# Design review: a minibinder against a putative HTH-type transcriptional regulator

The starting design was a 65-residue, three-helix minibinder set against helices and loops of a putative HTH-type transcriptional regulator from Gammaproteobacteria. All structures and binding outcomes here were predicted by computation, and none was measured in an assay.

Target sequence: MNVSEFSNRTGLSPHTIRYYDKIGLLDDVQRRANGHRSFTEKDLSWLAFVKRLKDTGMPLANIQKYAQLRKAGQSTLQARQKLLIDHADALGQRIADQQTHLKNLENKIAFYQAEINHTNPID

Starting design: QNEDEYAYSYEEIKEDFEEILDYINPESYEQVARDFEEIIEEADDEDDRYYWEVMLELLEELIAQ

Predicted complex (target, then binder):
């Protein structure tokens, strides 16, 4: 598909697509004889995965490293897996931390409910 | 349409700015600012230079929040 179709399918402007290509977030996009870029369904699937990595908190530098390893092909499967394992471990720790914060908040809510019941038994 | 390199309104640039941030976490904004600075230094077209200068201004304002 051409850049216009890719822009419509992704919701990204051509400037944004060009920026992502410049910083290595897109695979080496094949060019037509006229110099125009060509995109595939694999490029759509790849950008969707990049968005999920971003949504889980992956820094841009690590996404770029993953993209670089992906371009190198099957020789980097273990390195790519390790990047994702390390990211998943960090995400799991952040989830555990937030679960602790939620528990502390729940305890504070319960404290105030007890105080309200003590001072206003009719509530 | 973009291949025609038309001048860009501030509103158009702001929309593109928000799109770029959809794929970038805030901890990386300083890296992106350096990317924009490099693009500005390399620009040889005044319309492209203005575009990326506005992009950088928007990002710097966001970082300062």
């Amino acid at each position: 598909m051409n850049v216009s179709e890719f822009s419509n399918r992704t919701g990204l402007s051509p400037h944004t697509i060009r920026y992502y290509d410049k910083i290595g977030l897109l695979d080496d996009v094949q060019r037509r004889a006229n110099g125009h870029r060509s995109f595939t369904e694999k490029d759509l699937s790849w950008l969707a995965f990049v968005k999920r990595l971003k949504d889980t908190g992956m820094p841009l530098a690590n996404i770029q490293k993953y993209a670089q390893l992906r371009k190198a092909g099957q020789s980097t499967l273990q390195a790519r897996q390790k990047l994702l394992i390390d990211h998943a471990d960090a995400l799991g720790q952040r989830i555990a931390d937030q679960q602790t914060h939620l528990k502390n908040l729940e305890n504070k809510i319960a404290f105030y409910q007890a105080e309200i019941n003590h001072t206003n038994p009719i509530d | 349409q973009n291949e025609d390199e038309y001048a860009y309104s501030y509103e158009e640039i702001k929309e593109d700015f928000e799109e770029i941030l959809d794929y970038i976490n805030p901890e990386s904004y300083e890296q992106v600012a350096r990317d924009f600075e490099e693009i500005i230094e390399e620009a040889d077209d005044e319309d492209d230079r203005y575009y990326w200068e506005v992009m950088l201004e928007l990002l710097e304002e966001l970082i300062a929040q």

Binder helix 1 laid Ile20 against target Thr16 and Tyr19, and Tyr23 against target Leu12, Tyr20 and Lys51. Binder Asn25, Ser28 and Gln31 followed the target from Gly57 to Gln64. Binder Asp35, Phe36, Ile39 and Trp52 gathered around target Tyr19, while binder Tyr8 and Tyr51 met target His15.

Every replacement was in the binder, and each design was compared with the template, meaning the best design up to that point.

## Helix 1 and the target's tyrosines

The combination p.Ile20Arg, p.Asp22Glu and p.Asn25Gln was predicted to be severely damaging. The model could no longer place the binder reliably. Putting a charge where Ile20 had rested on target Thr16 and Tyr19 was a plausible cause, but the other replacements also altered residues that had hydrogen-bonded to the target, at Lys54 and Met58.

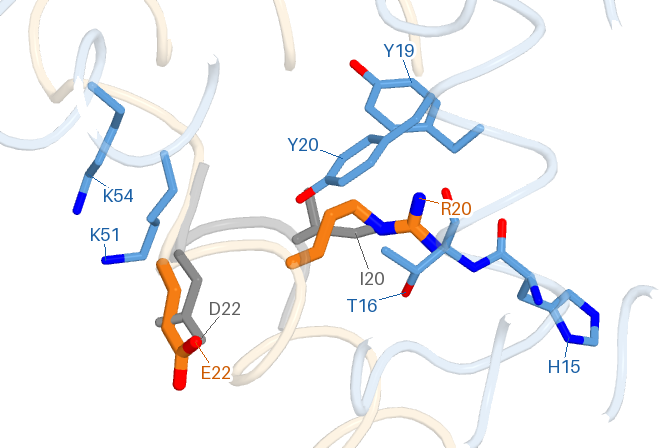
Replacements p.Ile20Arg and p.Asp22Glu are overlaid on the earlier pose, with old side chains gray, new ones orange, and target residues including Thr16, Tyr19 and Lys54 blue. Dashes in these pictures mark polar contacts in a single prediction; the text counts only contacts that most of the models share.

With p.Ile20Met alone, computed binding went up. Methionine kept the contacts with target Thr16 and Tyr19 and the hydrogen bond from its own backbone to target Tyr20, and it now packed against Tyr20 too. Its longer, unbranched side chain probably fitted this surface better, though contacts elsewhere also changed, including a new hydrogen bond from binder Asp48 to target His15. This design became the template.

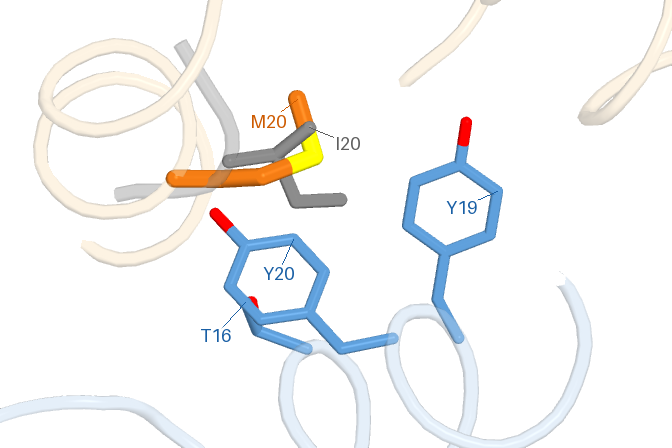
Replacement p.Ile20Met is shown with target Thr16, Tyr19 and Tyr20.

## The contacts at target His15 and Gln64

A design carrying p.Gln31Ser and p.Tyr51Asn ranked lower. On helix 2, the short serine lost the hydrogen bond to target Gln64, and on helix 3, asparagine only grazed target His15. The binder also shifted, and its Met20 lost contact with target Tyr20. Either replacement could have been responsible.

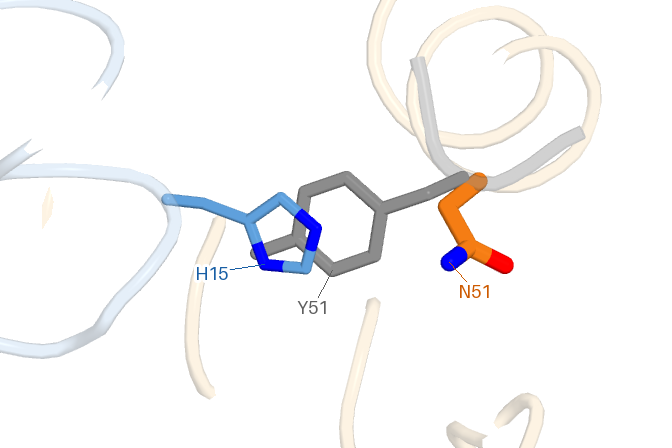
Replacement p.Tyr51Asn is shown beside target His15, with the old binder overlaid on the new pose.

The replacement p.Asp48Gln was predicted to be tolerated, with no clear gain. Glutamine preserved the hydrogen bond from helix 3 to target His15, suggesting that this bond did not require a charged partner. The template kept Asp48.

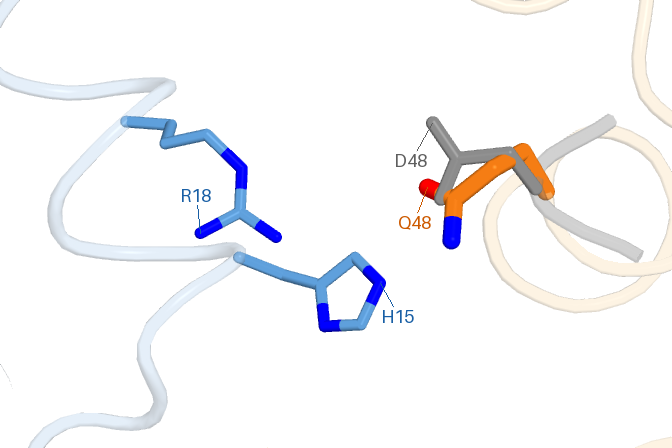
Replacement p.Asp48Gln is shown with target His15 and Arg18.

Computed binding stayed about level with p.Tyr51Ala, which was not carried forward. Alanine gave up most of the packing against target His15, while binder Asp16 gained a hydrogen bond to that histidine and binder Asp48 lost one. The ring therefore seemed dispensable, which hinted that p.Gln31Ser had caused the earlier decline, although asparagine and alanine need not behave alike.

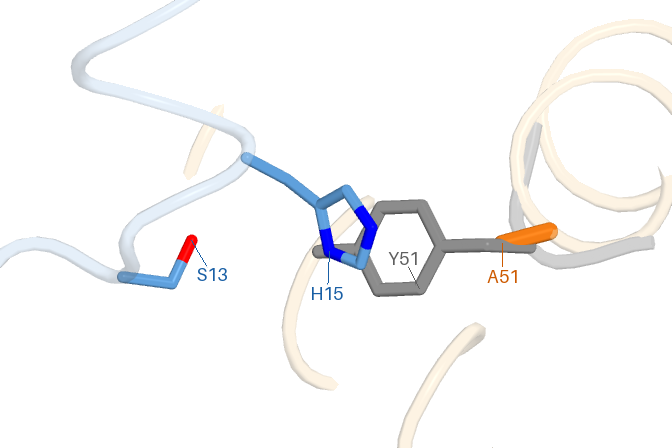
Replacement p.Tyr51Ala is shown with target Ser13 and His15.

## The central aromatic patch and its borders

Together, p.Tyr23Glu and p.Ile24Tyr were expected to reduce affinity sharply. No dependable binding arrangement emerged. In the template, binder Tyr23 had lain against target Leu12, Tyr20, Leu47 and Lys51, a largely nonpolar surface that would probably suit a carboxylate poorly. Loop residue Ile24 had made only slight contact, but a bulkier ring there could also have interfered.

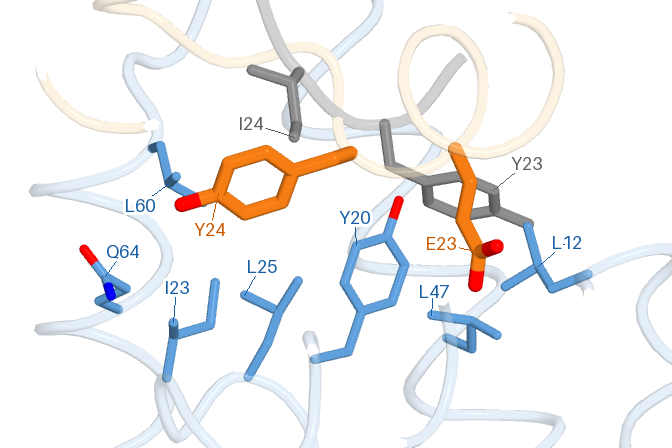
Replacements p.Tyr23Glu and p.Ile24Tyr are overlaid on the earlier pose near target Leu12, Tyr20, Leu47 and Leu60.

By the model, a design with p.Gln31Glu, p.Phe36Leu and p.Glu38Asp was less likely to bind. All three lay on helix 2. Glu31 lost the hydrogen bond to target Gln64, Leu36 failed to keep the phenylalanine's contact with target Tyr19, and Asp38 lost a marginal contact with target Lys22. Their individual costs could not be separated.

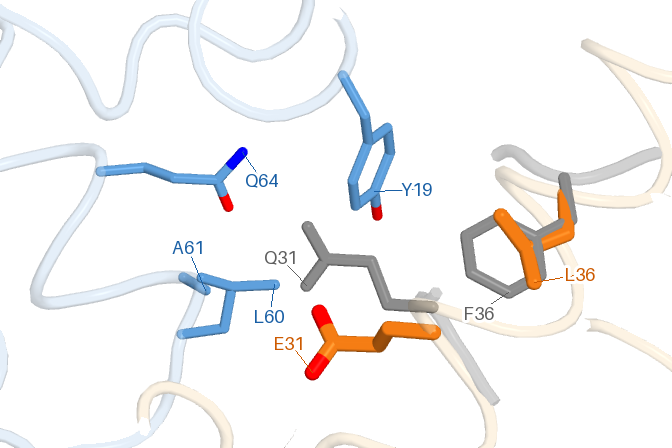
Replacements p.Gln31Glu and p.Phe36Leu are shown with target Tyr19, Leu60, Ala61 and Gln64.

Computed binding fell steeply with p.Gln31Tyr, p.Val32Ile and p.Asp48Arg. The binder's position became uncertain. Previously, Gln31 had bonded to target Gln64, Val32 had touched target Tyr19, and Asp48 had bonded to target His15. Extra bulk on helix 2 or a positive charge near target Arg18 might have explained the loss.

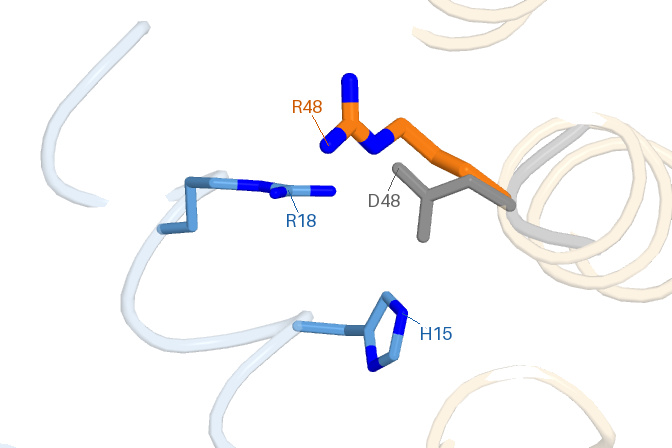
Replacement p.Asp48Arg is overlaid on the earlier pose beside target His15 and Arg18.

The pair p.Met20Ile and p.Ser28Leu ranked far lower. It yielded no trustworthy pose. Because restoring Ile20 left this design differing from the start only at position 28, leucine was the likelier cause. The small serine on helix 2 had hydrogen-bonded to the backbone of target Leu60, and leucine offered more bulk and no hydroxyl.

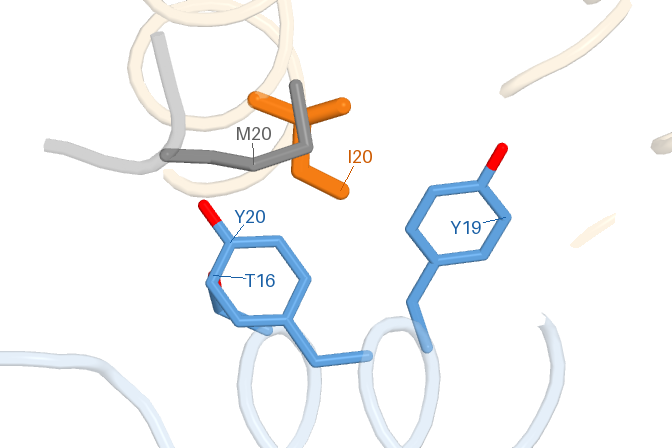
Replacement p.Met20Ile is shown with target Thr16, Tyr19 and Tyr20.

## Helix 3 and the binder's outer surface

The replacement p.Asp48Glu was predicted to be advantageous. Glutamate kept the hydrogen bond to target His15 and, with its extra methylene, also packed against it. Since the similarly sized glutamine had brought no gain, reach and negative charge probably mattered together, perhaps because target Arg18 lay nearby. Glu48 joined Met20 in the template.

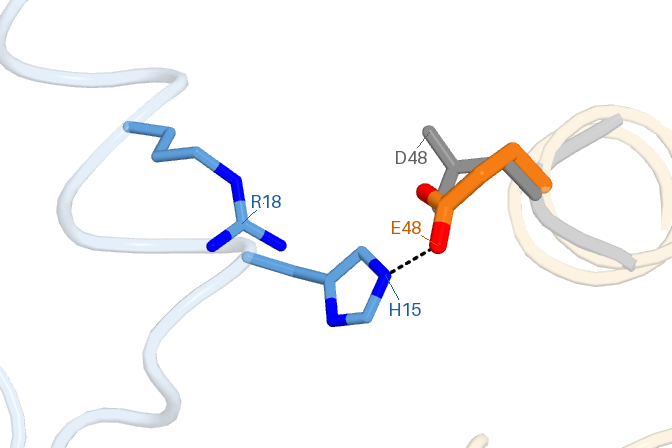
Replacement p.Asp48Glu is shown with target His15 and Arg18.

A design combining p.Gln1Asn, p.Glu15Arg and p.Tyr50His ranked higher. These positions, at the N-terminus and on helices 1 and 3, made no stable contact with the target before or after, so the contacts did not explain the gain. All three replacements entered the template.

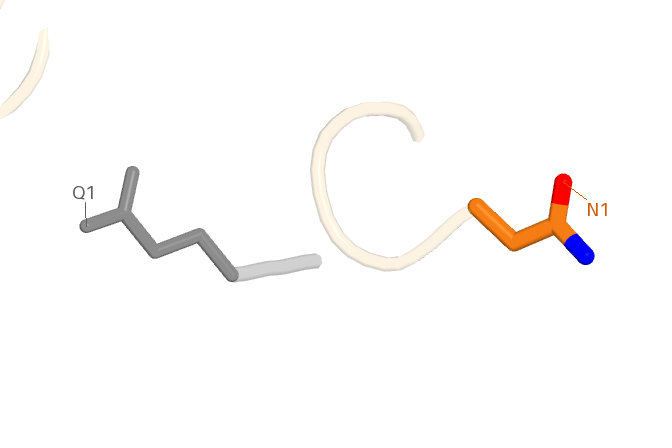
Replacement p.Gln1Asn is shown with the old binder overlaid on the new pose and no target residue near enough to draw.

With p.Glu48Pro, computed binding went down. Proline still rested against target His15, but its side chain could not form the hydrogen bond, which was a likely reason for the decline. Elsewhere, binder Glu46 gained contact with target Arg18, and binder Ile39 parted from target Lys22.

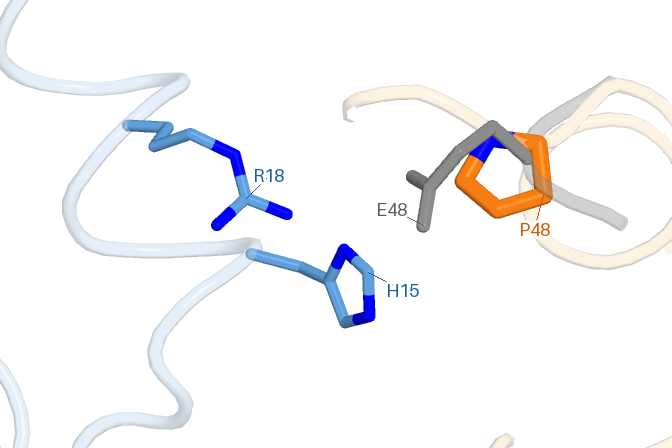
Replacement p.Glu48Pro is shown with target His15 and Arg18.

## The flanks at target Leu60 and His15

On its own, p.Ser28Phe was predicted to be strongly damaging. The ring packed against target Leu60, but the hydrogen bond to that residue's backbone disappeared. Binder Asn25 also lost contacts with target Lys54 and Gly57, as did binder Glu27 with target Pro59. As with leucine, a large nonpolar group seemed to prevent a close approach here.

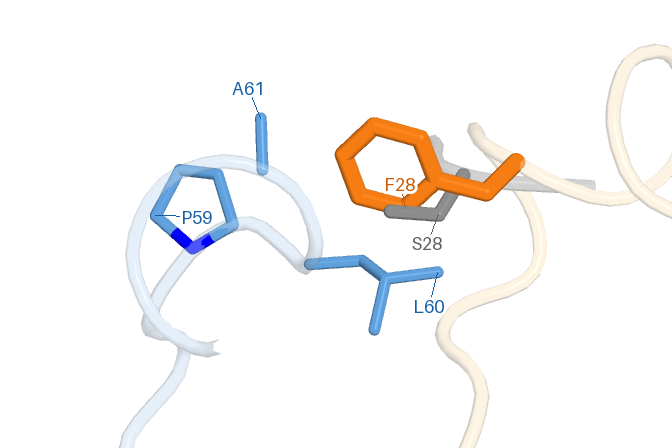
Replacement p.Ser28Phe is shown with target Pro59, Leu60 and Ala61.

The model judged the p.Tyr8Gln design much less likely to bind. Tyrosine had reached from a binder loop to lie against target His15, whereas glutamine found no lasting partner. Binder Glu48 also stopped packing on that histidine, so the ring may have helped organize the whole patch.

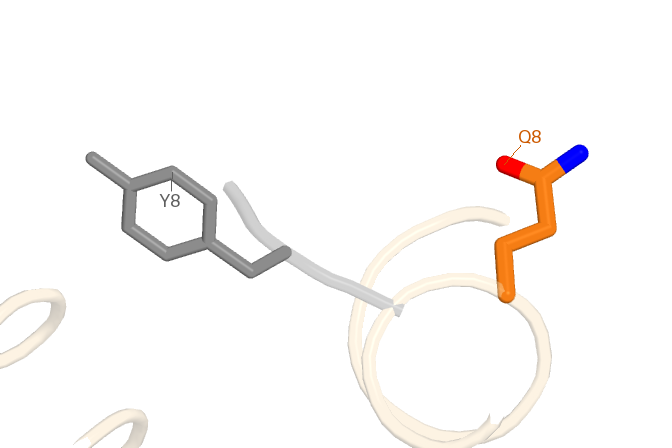
Replacement p.Tyr8Gln is shown with the old binder overlaid on the new pose and no target residue within drawing range.

## Helix 1 beside target Leu12 and Ser13

Computed binding dropped sharply with p.Asp16Met, p.Leu21Phe and p.Tyr23Gln. The complex could not be modelled with confidence. Binder Asp16 had contacted target Ser13, Leu21 had brushed target Lys54, and Tyr23 had covered target Leu12, Tyr20 and Lys51. A large loss again accompanied removal of Tyr23, although the other replacements could have contributed.

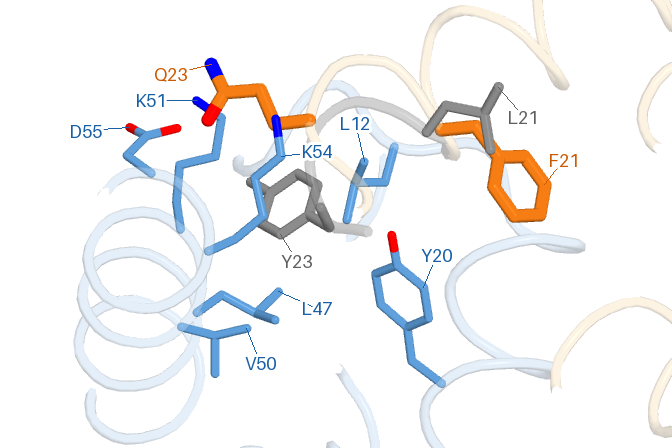
Replacements p.Tyr23Gln and p.Leu21Phe are overlaid on the earlier pose near target Leu12, Tyr20, Lys51 and Lys54.

The pair p.Glu19Thr and p.Glu27Ser was expected to enhance affinity. Binder Glu19 had only skimmed target Gly11, Leu12 and Ser13, whereas threonine packed against Leu12, plausibly through its methyl group. On helix 2, Ser27 kept little of the glutamate's contact with target Pro59. Neither replacement was tested alone, and both were carried forward.

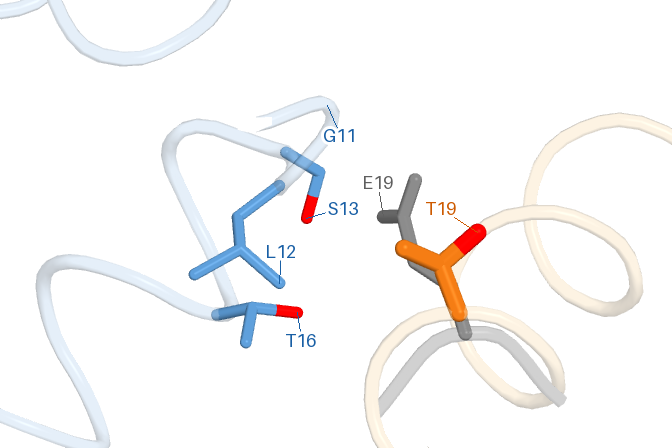
Replacement p.Glu19Thr is shown with target Gly11, Leu12, Ser13 and Thr16.

## The whole interface

The best design carried p.Gln1Asn, p.Glu15Arg, p.Glu19Thr, p.Ile20Met, p.Glu27Ser, p.Asp48Glu and p.Tyr50His. It ranked far above the start, and its confidently predicted interface included salt bridges from binder Glu48 to target Arg18 and from binder Glu42 to target Lys22.

Final design: NNEDEYAYSYEEIKRDFETMLDYINPSSYEQVARDFEEIIEEADDEDERHYWEVMLELLEELIAQ

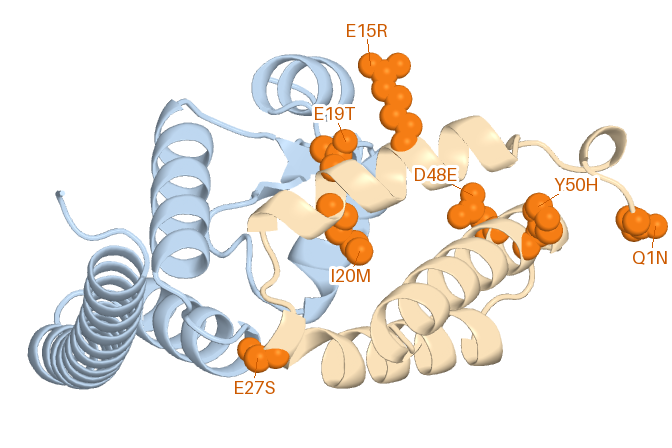
The final complex is shown with the target pale blue, the binder pale orange, and side chains that differ from the start as orange spheres.

The predictions favored a nonpolar center over target Leu12, Tyr19 and Tyr20, with flexible methionine at binder position 20. Aromatic residues at binder positions 23 and 36 and threonine at 19 also appeared useful, though that evidence came from combined replacements. Binder Asp35, Ile39 and Trp52 contacted target Tyr19 but were never varied.

At target His15 and Arg18, the model preferred tyrosine at binder position 8 and a long, acidic side chain at 48, while position 51 tolerated alanine. Near target Leu60 and Gln64, it favored a small hydrogen-bonding serine at binder position 28 and, less certainly, glutamine at 31. The clearest things to avoid in the binder were bulk at 28, loss of the ring at 8 and proline at 48. Charged residues at 20 or 23 and arginine at 48 were also suspect, but were never tested alone.